Client: The target is a DUF7296 domain-containing protein, or one domain of it: MYFTFYQSNPGGFTIVNDSVCDVVIIETDTADQANKKAEEIGIYFDGCSTGNDCPCCGDRWDAQYSDDKGTEEPELYGVPVYEVKSGLFRSQAYIYHLDGTKEVVNFRDN

The starting design is an 86-residue minibinder: QLEFIRRLASRMSAEELKRAVLREAKERGNARDLDDRFNKIQRFVRREERKGDAANREKIEALRQFRRDFARLTEEEIREMIASVV

Where do they meet?

Consultant: Mostly on target loops. Binder helix 3 runs past the target's Tyr6 and an acidic stretch from Asp59 to Asp68, while helix 4 lies against the region from Tyr77 to Phe89. All structures and binding effects here are computed estimates, untested by experiment. Each variant is compared with the incumbent, the best design so far.

Client: In binder helix 3, Ala31 touches target Leu88, and Gln42 rests on target Tyr6. Is Ala31Val with Gln42Phe harmful or helpful?

Consultant: Harmful, the predictions say. Val31 shifts to target Phe89, Phe42 finds no lasting partner, and binder Asn39 loses its hydrogen bond to target Arg90. Added bulk may unsettle the helix, but either change could be responsible.

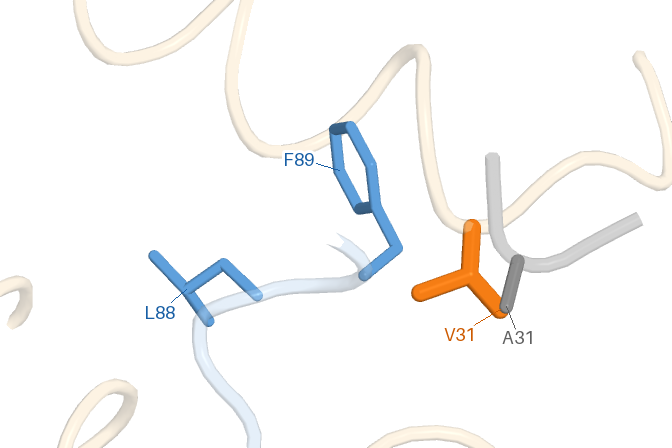
Ala31Val beside target Leu88 and Phe89, with the old side chain gray, the new one orange and target residues blue. Only one of the repeated predictions is pictured each time, with dashes for its possible hydrogen bonds; some don't hold up in repeat predictions, and the text doesn't count them.

Client: Ala71, in helix 4, touches target Tyr77 and Val79 and shares a backbone hydrogen bond with Lys85. Would Ala71Val outcompete the incumbent?

Consultant: No, it is predicted to lose. Val71 adds target Leu76 and Val84, but binder Leu73 loses its backbone bond to target Ser86. Branching so near the backbone may crowd that pairing.

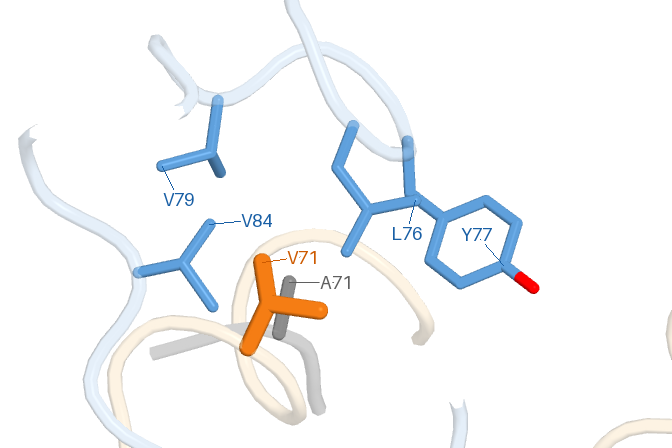
Ala71Val with target Leu76, Tyr77, Val79 and Val84.

Client: Arg68, also in helix 4, lies against target Gly78 and Val79. Assuming Arg68Phe were built, would it beat the incumbent?

Consultant: Probably not; they are modelled as even. Phe68 covers the same residues, suggesting that this contact depends more on surface than charge.

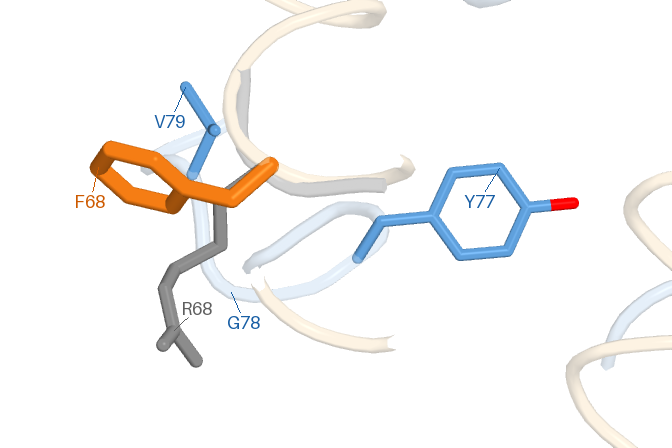
Arg68Phe near target Tyr77, Gly78 and Val79.

Client: Leu34 in helix 3 touches target Phe89, and Arg67 in helix 4 touches target Tyr77. Is Leu34His with Arg67Lys harmful or helpful?

Consultant: Harmful, by prediction. Lys67 keeps Tyr77 and reaches target Leu88, but His34 disengages. Losing a hydrophobic contact may explain it, though neither change is isolated.

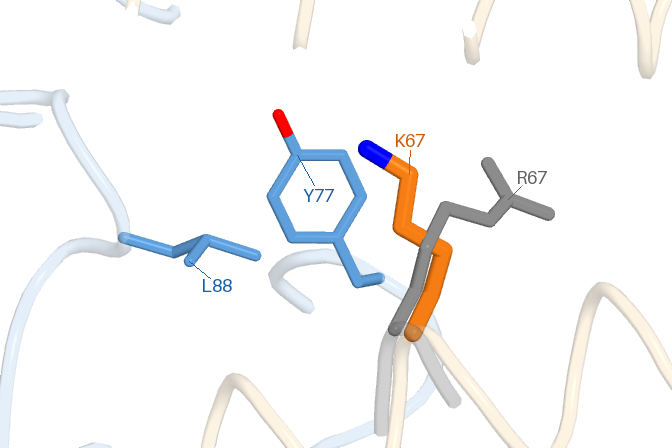
Arg67Lys beside target Tyr77 and Leu88.

Client: In helix 3, Asp36 grazes target Ser8 and Asn9, while Gln42 meets Tyr6. Would Asp36Glu with Gln42Ser outcompete the incumbent?

Consultant: Plausibly not; the models look evenly matched. Glu36 makes no stable contact and Ser42 only brushes target Tyr77, so neither original side chain seems essential.

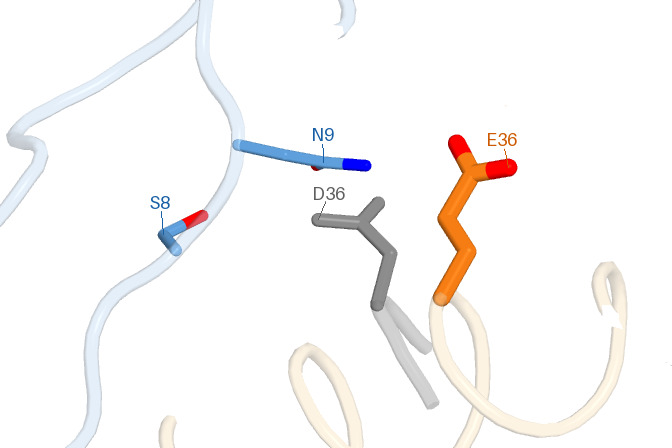
Asp36Glu near target Ser8 and Asn9.

Client: Arg46, further along helix 3, leans on target Tyr65 and forms a salt bridge with Asp68. If built, would Arg46Phe beat the incumbent?

Consultant: It is predicted to fall far short, with no reliable bound arrangement. A neutral ring cannot replace the salt bridge, which suggests that the charge matters.

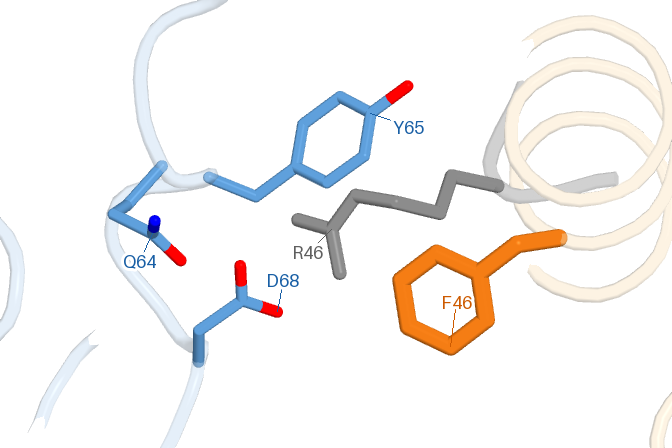
Arg46Phe with target Gln64, Tyr65 and Asp68.

Client: Arg43 in helix 3 hydrogen-bonds to the backbone of target Asp59 and touches Asp62; binder Ala71 meets target Tyr77, Val79 and Lys85. Is Arg43His with Ala71Arg harmful or helpful?

Consultant: Very harmful, apparently, and the modelled complex is too uncertain to read. Histidine may not reach the acidic loop, or arginine may suit the hydrophobic patch poorly.

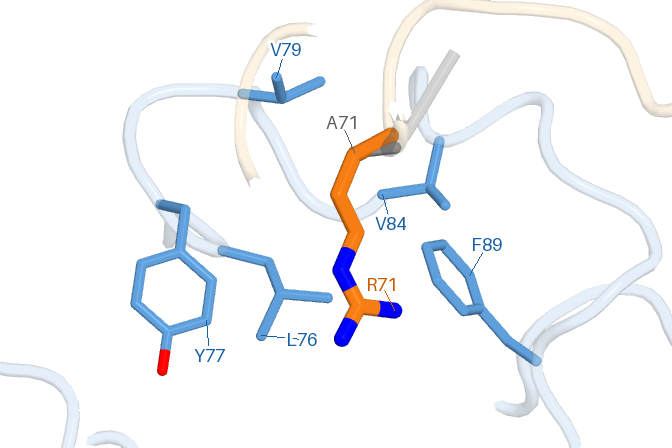
Ala71Arg with target Leu76, Tyr77, Val79, Val84 and Phe89.

Client: Asn39 in helix 3 hydrogen-bonds to target Arg90 and the Gln7 backbone; Glu75 in helix 5 touches target Leu88. Would Asn39Leu with Glu75Asp outcompete the incumbent?

Consultant: Plausibly not; a tie is predicted. Leu39 settles against target Tyr6 and Ser8, while Asp75 hydrogen-bonds to target Ser86 and the Gly87 and Leu88 backbones. These gains may merely offset the lost bonds.

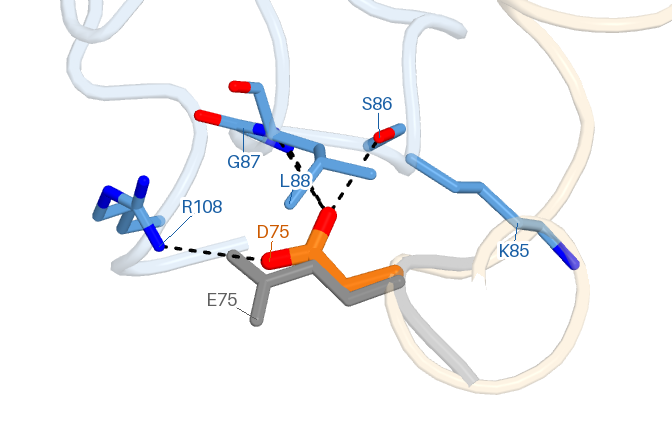
Glu75Asp beside target Lys85, Ser86, Gly87 and Leu88.

Client: Arg32 in helix 3 skims target Phe89, and Arg43 meets target Asp59 and Asp62. Assuming Arg32Ala with Arg43Tyr were built, would it beat the incumbent?

Consultant: Probably not; it is expected to fall short, and its placement is uncertain. Both variants lacking Arg43 suffer, hinting that it matters, although each carries another change.

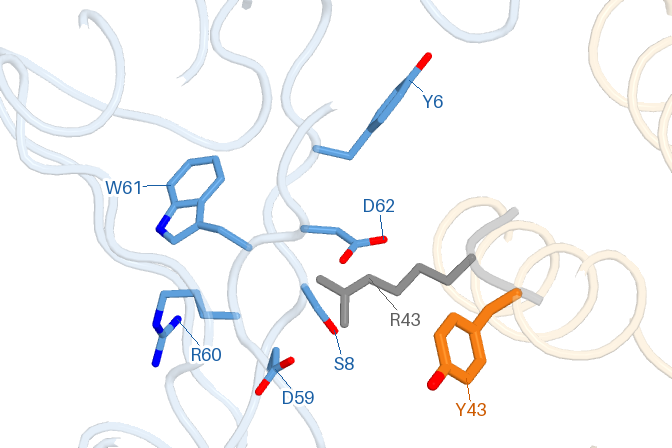
Arg43Tyr laid onto the earlier design's pose, with target Tyr6, Ser8 and Asp59 through Asp62.

Client: Asn30, in a binder loop, has no regular target contact, and Arg67 rests on target Tyr77. Is Asn30Asp with Arg67Gln harmful or helpful?

Consultant: Helpful, according to the predictions, so this becomes the incumbent. Asp30 stays off the target and Gln67 keeps Tyr77. Elsewhere, binder Phe38 gains target Leu88 and binder Phe70's backbone bonds to target Ser86, while other contacts disappear. The contacts offer no clear explanation, and neither change can take sole credit.

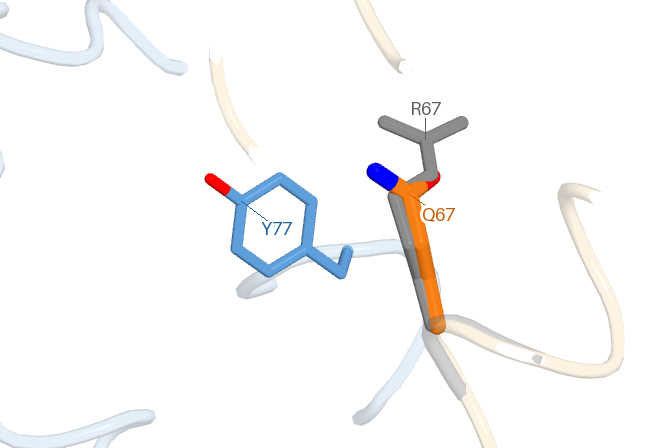
Arg67Gln beside target Tyr77.

Client: Binder Arg46 now bonds to target Ala63's backbone, besides meeting Tyr65 and Asp68. Would Arg46Lys outcompete this incumbent?

Consultant: Plausibly not; their predicted binding is similar. Lys46 keeps Tyr65 and the Asp68 salt bridge, and hydrogen-bonds to target Gln64. A long, positive side chain seems to be what counts.

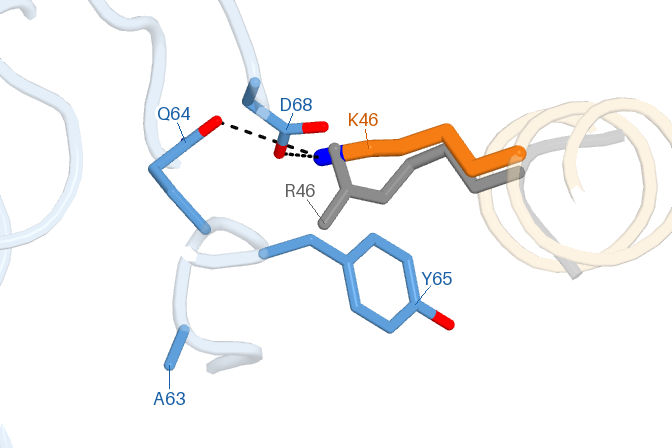
Arg46Lys with target Ala63, Gln64, Tyr65 and Asp68.

Client: Binder Asp36 now hydrogen-bonds to target Ser8, and Asn39's backbone to target Tyr77. If built, would Asp36Arg with Asn39Leu beat the incumbent?

Consultant: Probably not; the models put them level. Arg36 only grazes target Asn9, while Leu39 lies against target Tyr6 and Ser8, perhaps compensating for the lost hydrogen bonds.

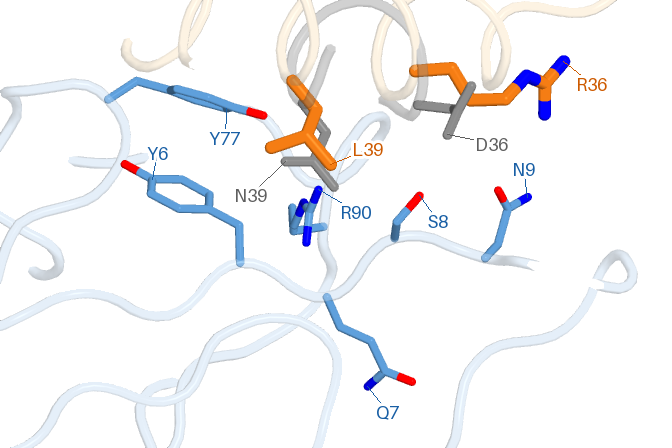
Asn39Leu and Asp36Arg near target Tyr6 through Asn9, Tyr77 and Arg90.

Client: Binder Ala71 currently touches target Val79 and pairs with the Lys85 backbone. Is Ala71Met harmful or helpful?

Consultant: Helpful, by prediction, and it joins the incumbent. Met71 keeps those contacts and adds target Leu76, Tyr77 and Val84. Valine reaches the same patch, but methionine preserves binder Leu73's backbone bond to target Ser86. Its flexible, unbranched chain may fit without crowding, though the two changes sit in different backgrounds.

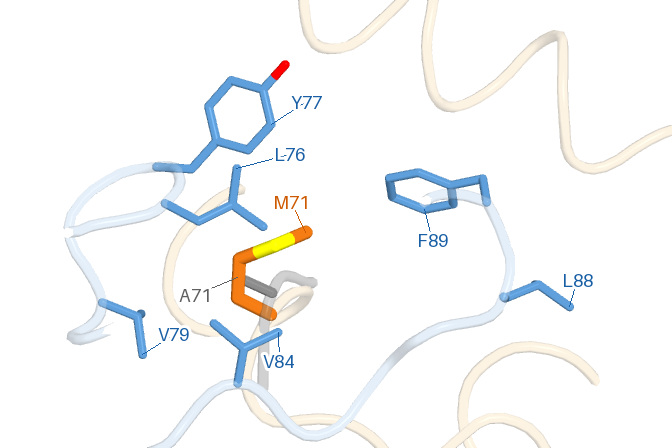
Ala71Met with target Leu76, Tyr77, Val79, Val84, Leu88 and Phe89.

Client: Binder Asn39 now touches target Ser8, its backbone still bonded to Tyr77. Would Asn39Leu alone outcompete the incumbent?

Consultant: Plausibly not; they are computed to be about equal. Leu39 keeps both and adds target Tyr6, but binder Gln42 loses Tyr6, so this looks like an exchange of contacts.

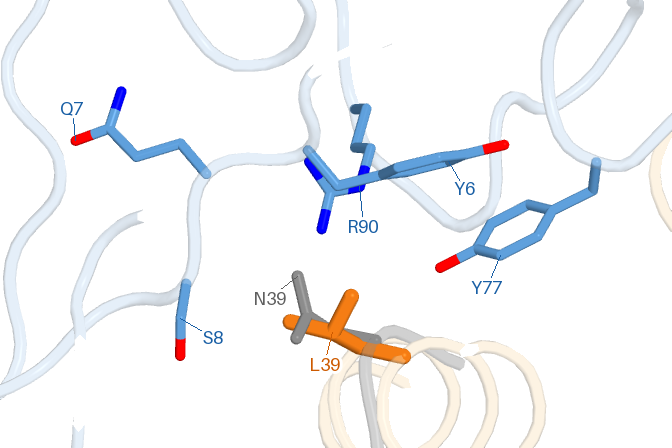
Asn39Leu near target Tyr6, Gln7, Ser8, Tyr77 and Arg90.

Client: Leu2 in helix 1 has no persistent target contact, and Phe38 in helix 3 now meets target Tyr77. Assuming Leu2Ser with Phe38Leu were built, would it beat the incumbent?

Consultant: Probably not; a draw is expected. Ser2 stays disengaged and Leu38 still meets Tyr77, suggesting that a hydrophobic side chain serves without being aromatic.

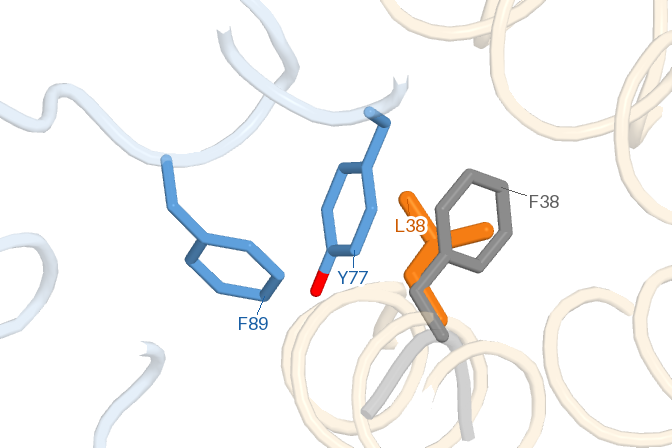
Phe38Leu beside target Tyr77 and Phe89.

Client: Binder Gln42 lies against target Tyr6 and Tyr77, while Asn56, in a binder loop, has no steady partner. Is Gln42His with Asn56Met harmful or helpful?

Consultant: Neither, the models suggest. His42 touches both tyrosines and Met56 remains off the interface, so little seems to change.

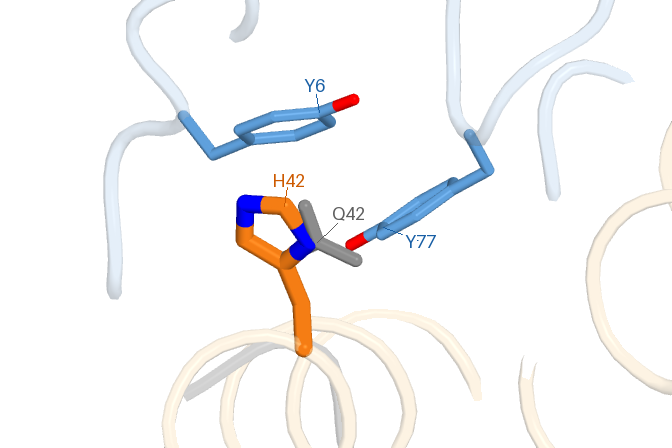
Gln42His with target Tyr6 and Tyr77.

Client: Binder Arg46 meets target Ala63, Tyr65 and Asp68. Arg50, a turn along, touches Tyr65 and forms a salt bridge with target Asp67. Would Arg46Tyr with Arg50Lys outcompete the incumbent?

Consultant: No, it is predicted to lose heavily. Tyr46 keeps Tyr65 and hydrogen-bonds to Asp67, but the Asp68 bridge is gone. Lys50 retains only its salt bridge, and binder Arg43 releases target Asp59. Lost charge at 46 is the likeliest cause, given the phenylalanine and lysine variants, though Lys50 may contribute.

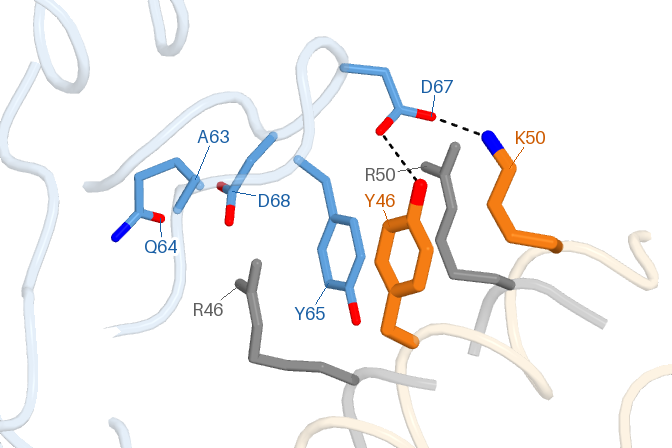
Arg46Tyr and Arg50Lys with target Ala63, Gln64, Tyr65, Asp67 and Asp68.

Client: Ile78 in helix 5 lightly brushes target Ser86 and Leu88. If built, would Ile78Arg beat the incumbent?

Consultant: Probably not; they are predicted to be even. Arg78 hydrogen-bonds to the backbones of target Lys85 and Gly87, but binder Leu73 loses its bond to Ser86, possibly cancelling the gain.

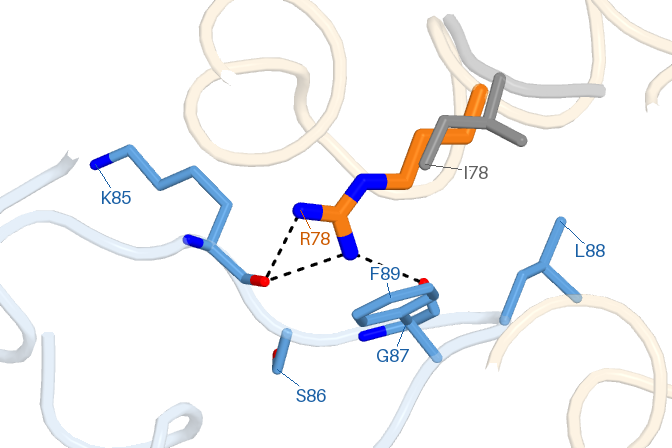
Ile78Arg beside target Lys85 through Phe89.

Client: Which design comes out best?

Consultant: The one carrying Asn30Asp, Arg67Gln and Ala71Met, predicted to bind far better than the start: QLEFIRRLASRMSAEELKRAVLREAKERGDARDLDDRFNKIQRFVRREERKGDAANREKIEALRQFQRDFMRLTEEEIREMIASVV

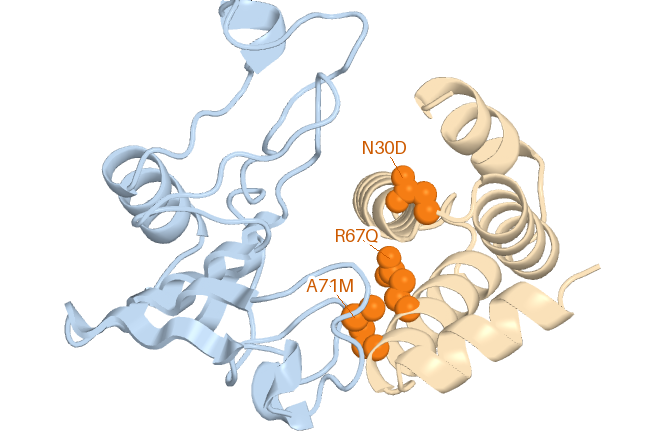
The final complex, with the target pale blue, the binder pale orange and side chains that differ from the start as orange spheres.

Client: What does this target want from a binder?

Consultant: The predictions favor long, positive side chains at binder positions 43, 46 and 50, facing target Asp62, Asp68 and Asp67. The evidence is clearest at 46, where arginine or lysine serves. Binder Asp35 and Arg72 also form salt bridges, with target Arg90 and Glu83, though no variant tests them.

At 71, the models favor methionine against target Leu76, Tyr77, Val79 and Val84, with the backbone bonds from binder 71 and 73 to target Lys85 and Ser86 intact. Binder Asp30 and Gln67 are favored as a pair, while positions 38, 39, 42 and 68 tolerate some alternatives without gain.

The predictions argue against aromatic residues at 46 and valine at 71. Less certainly, because those changes come paired, they discourage replacing binder Arg43 or Leu34, placing arginine at 71, or adding bulk at both 31 and 42.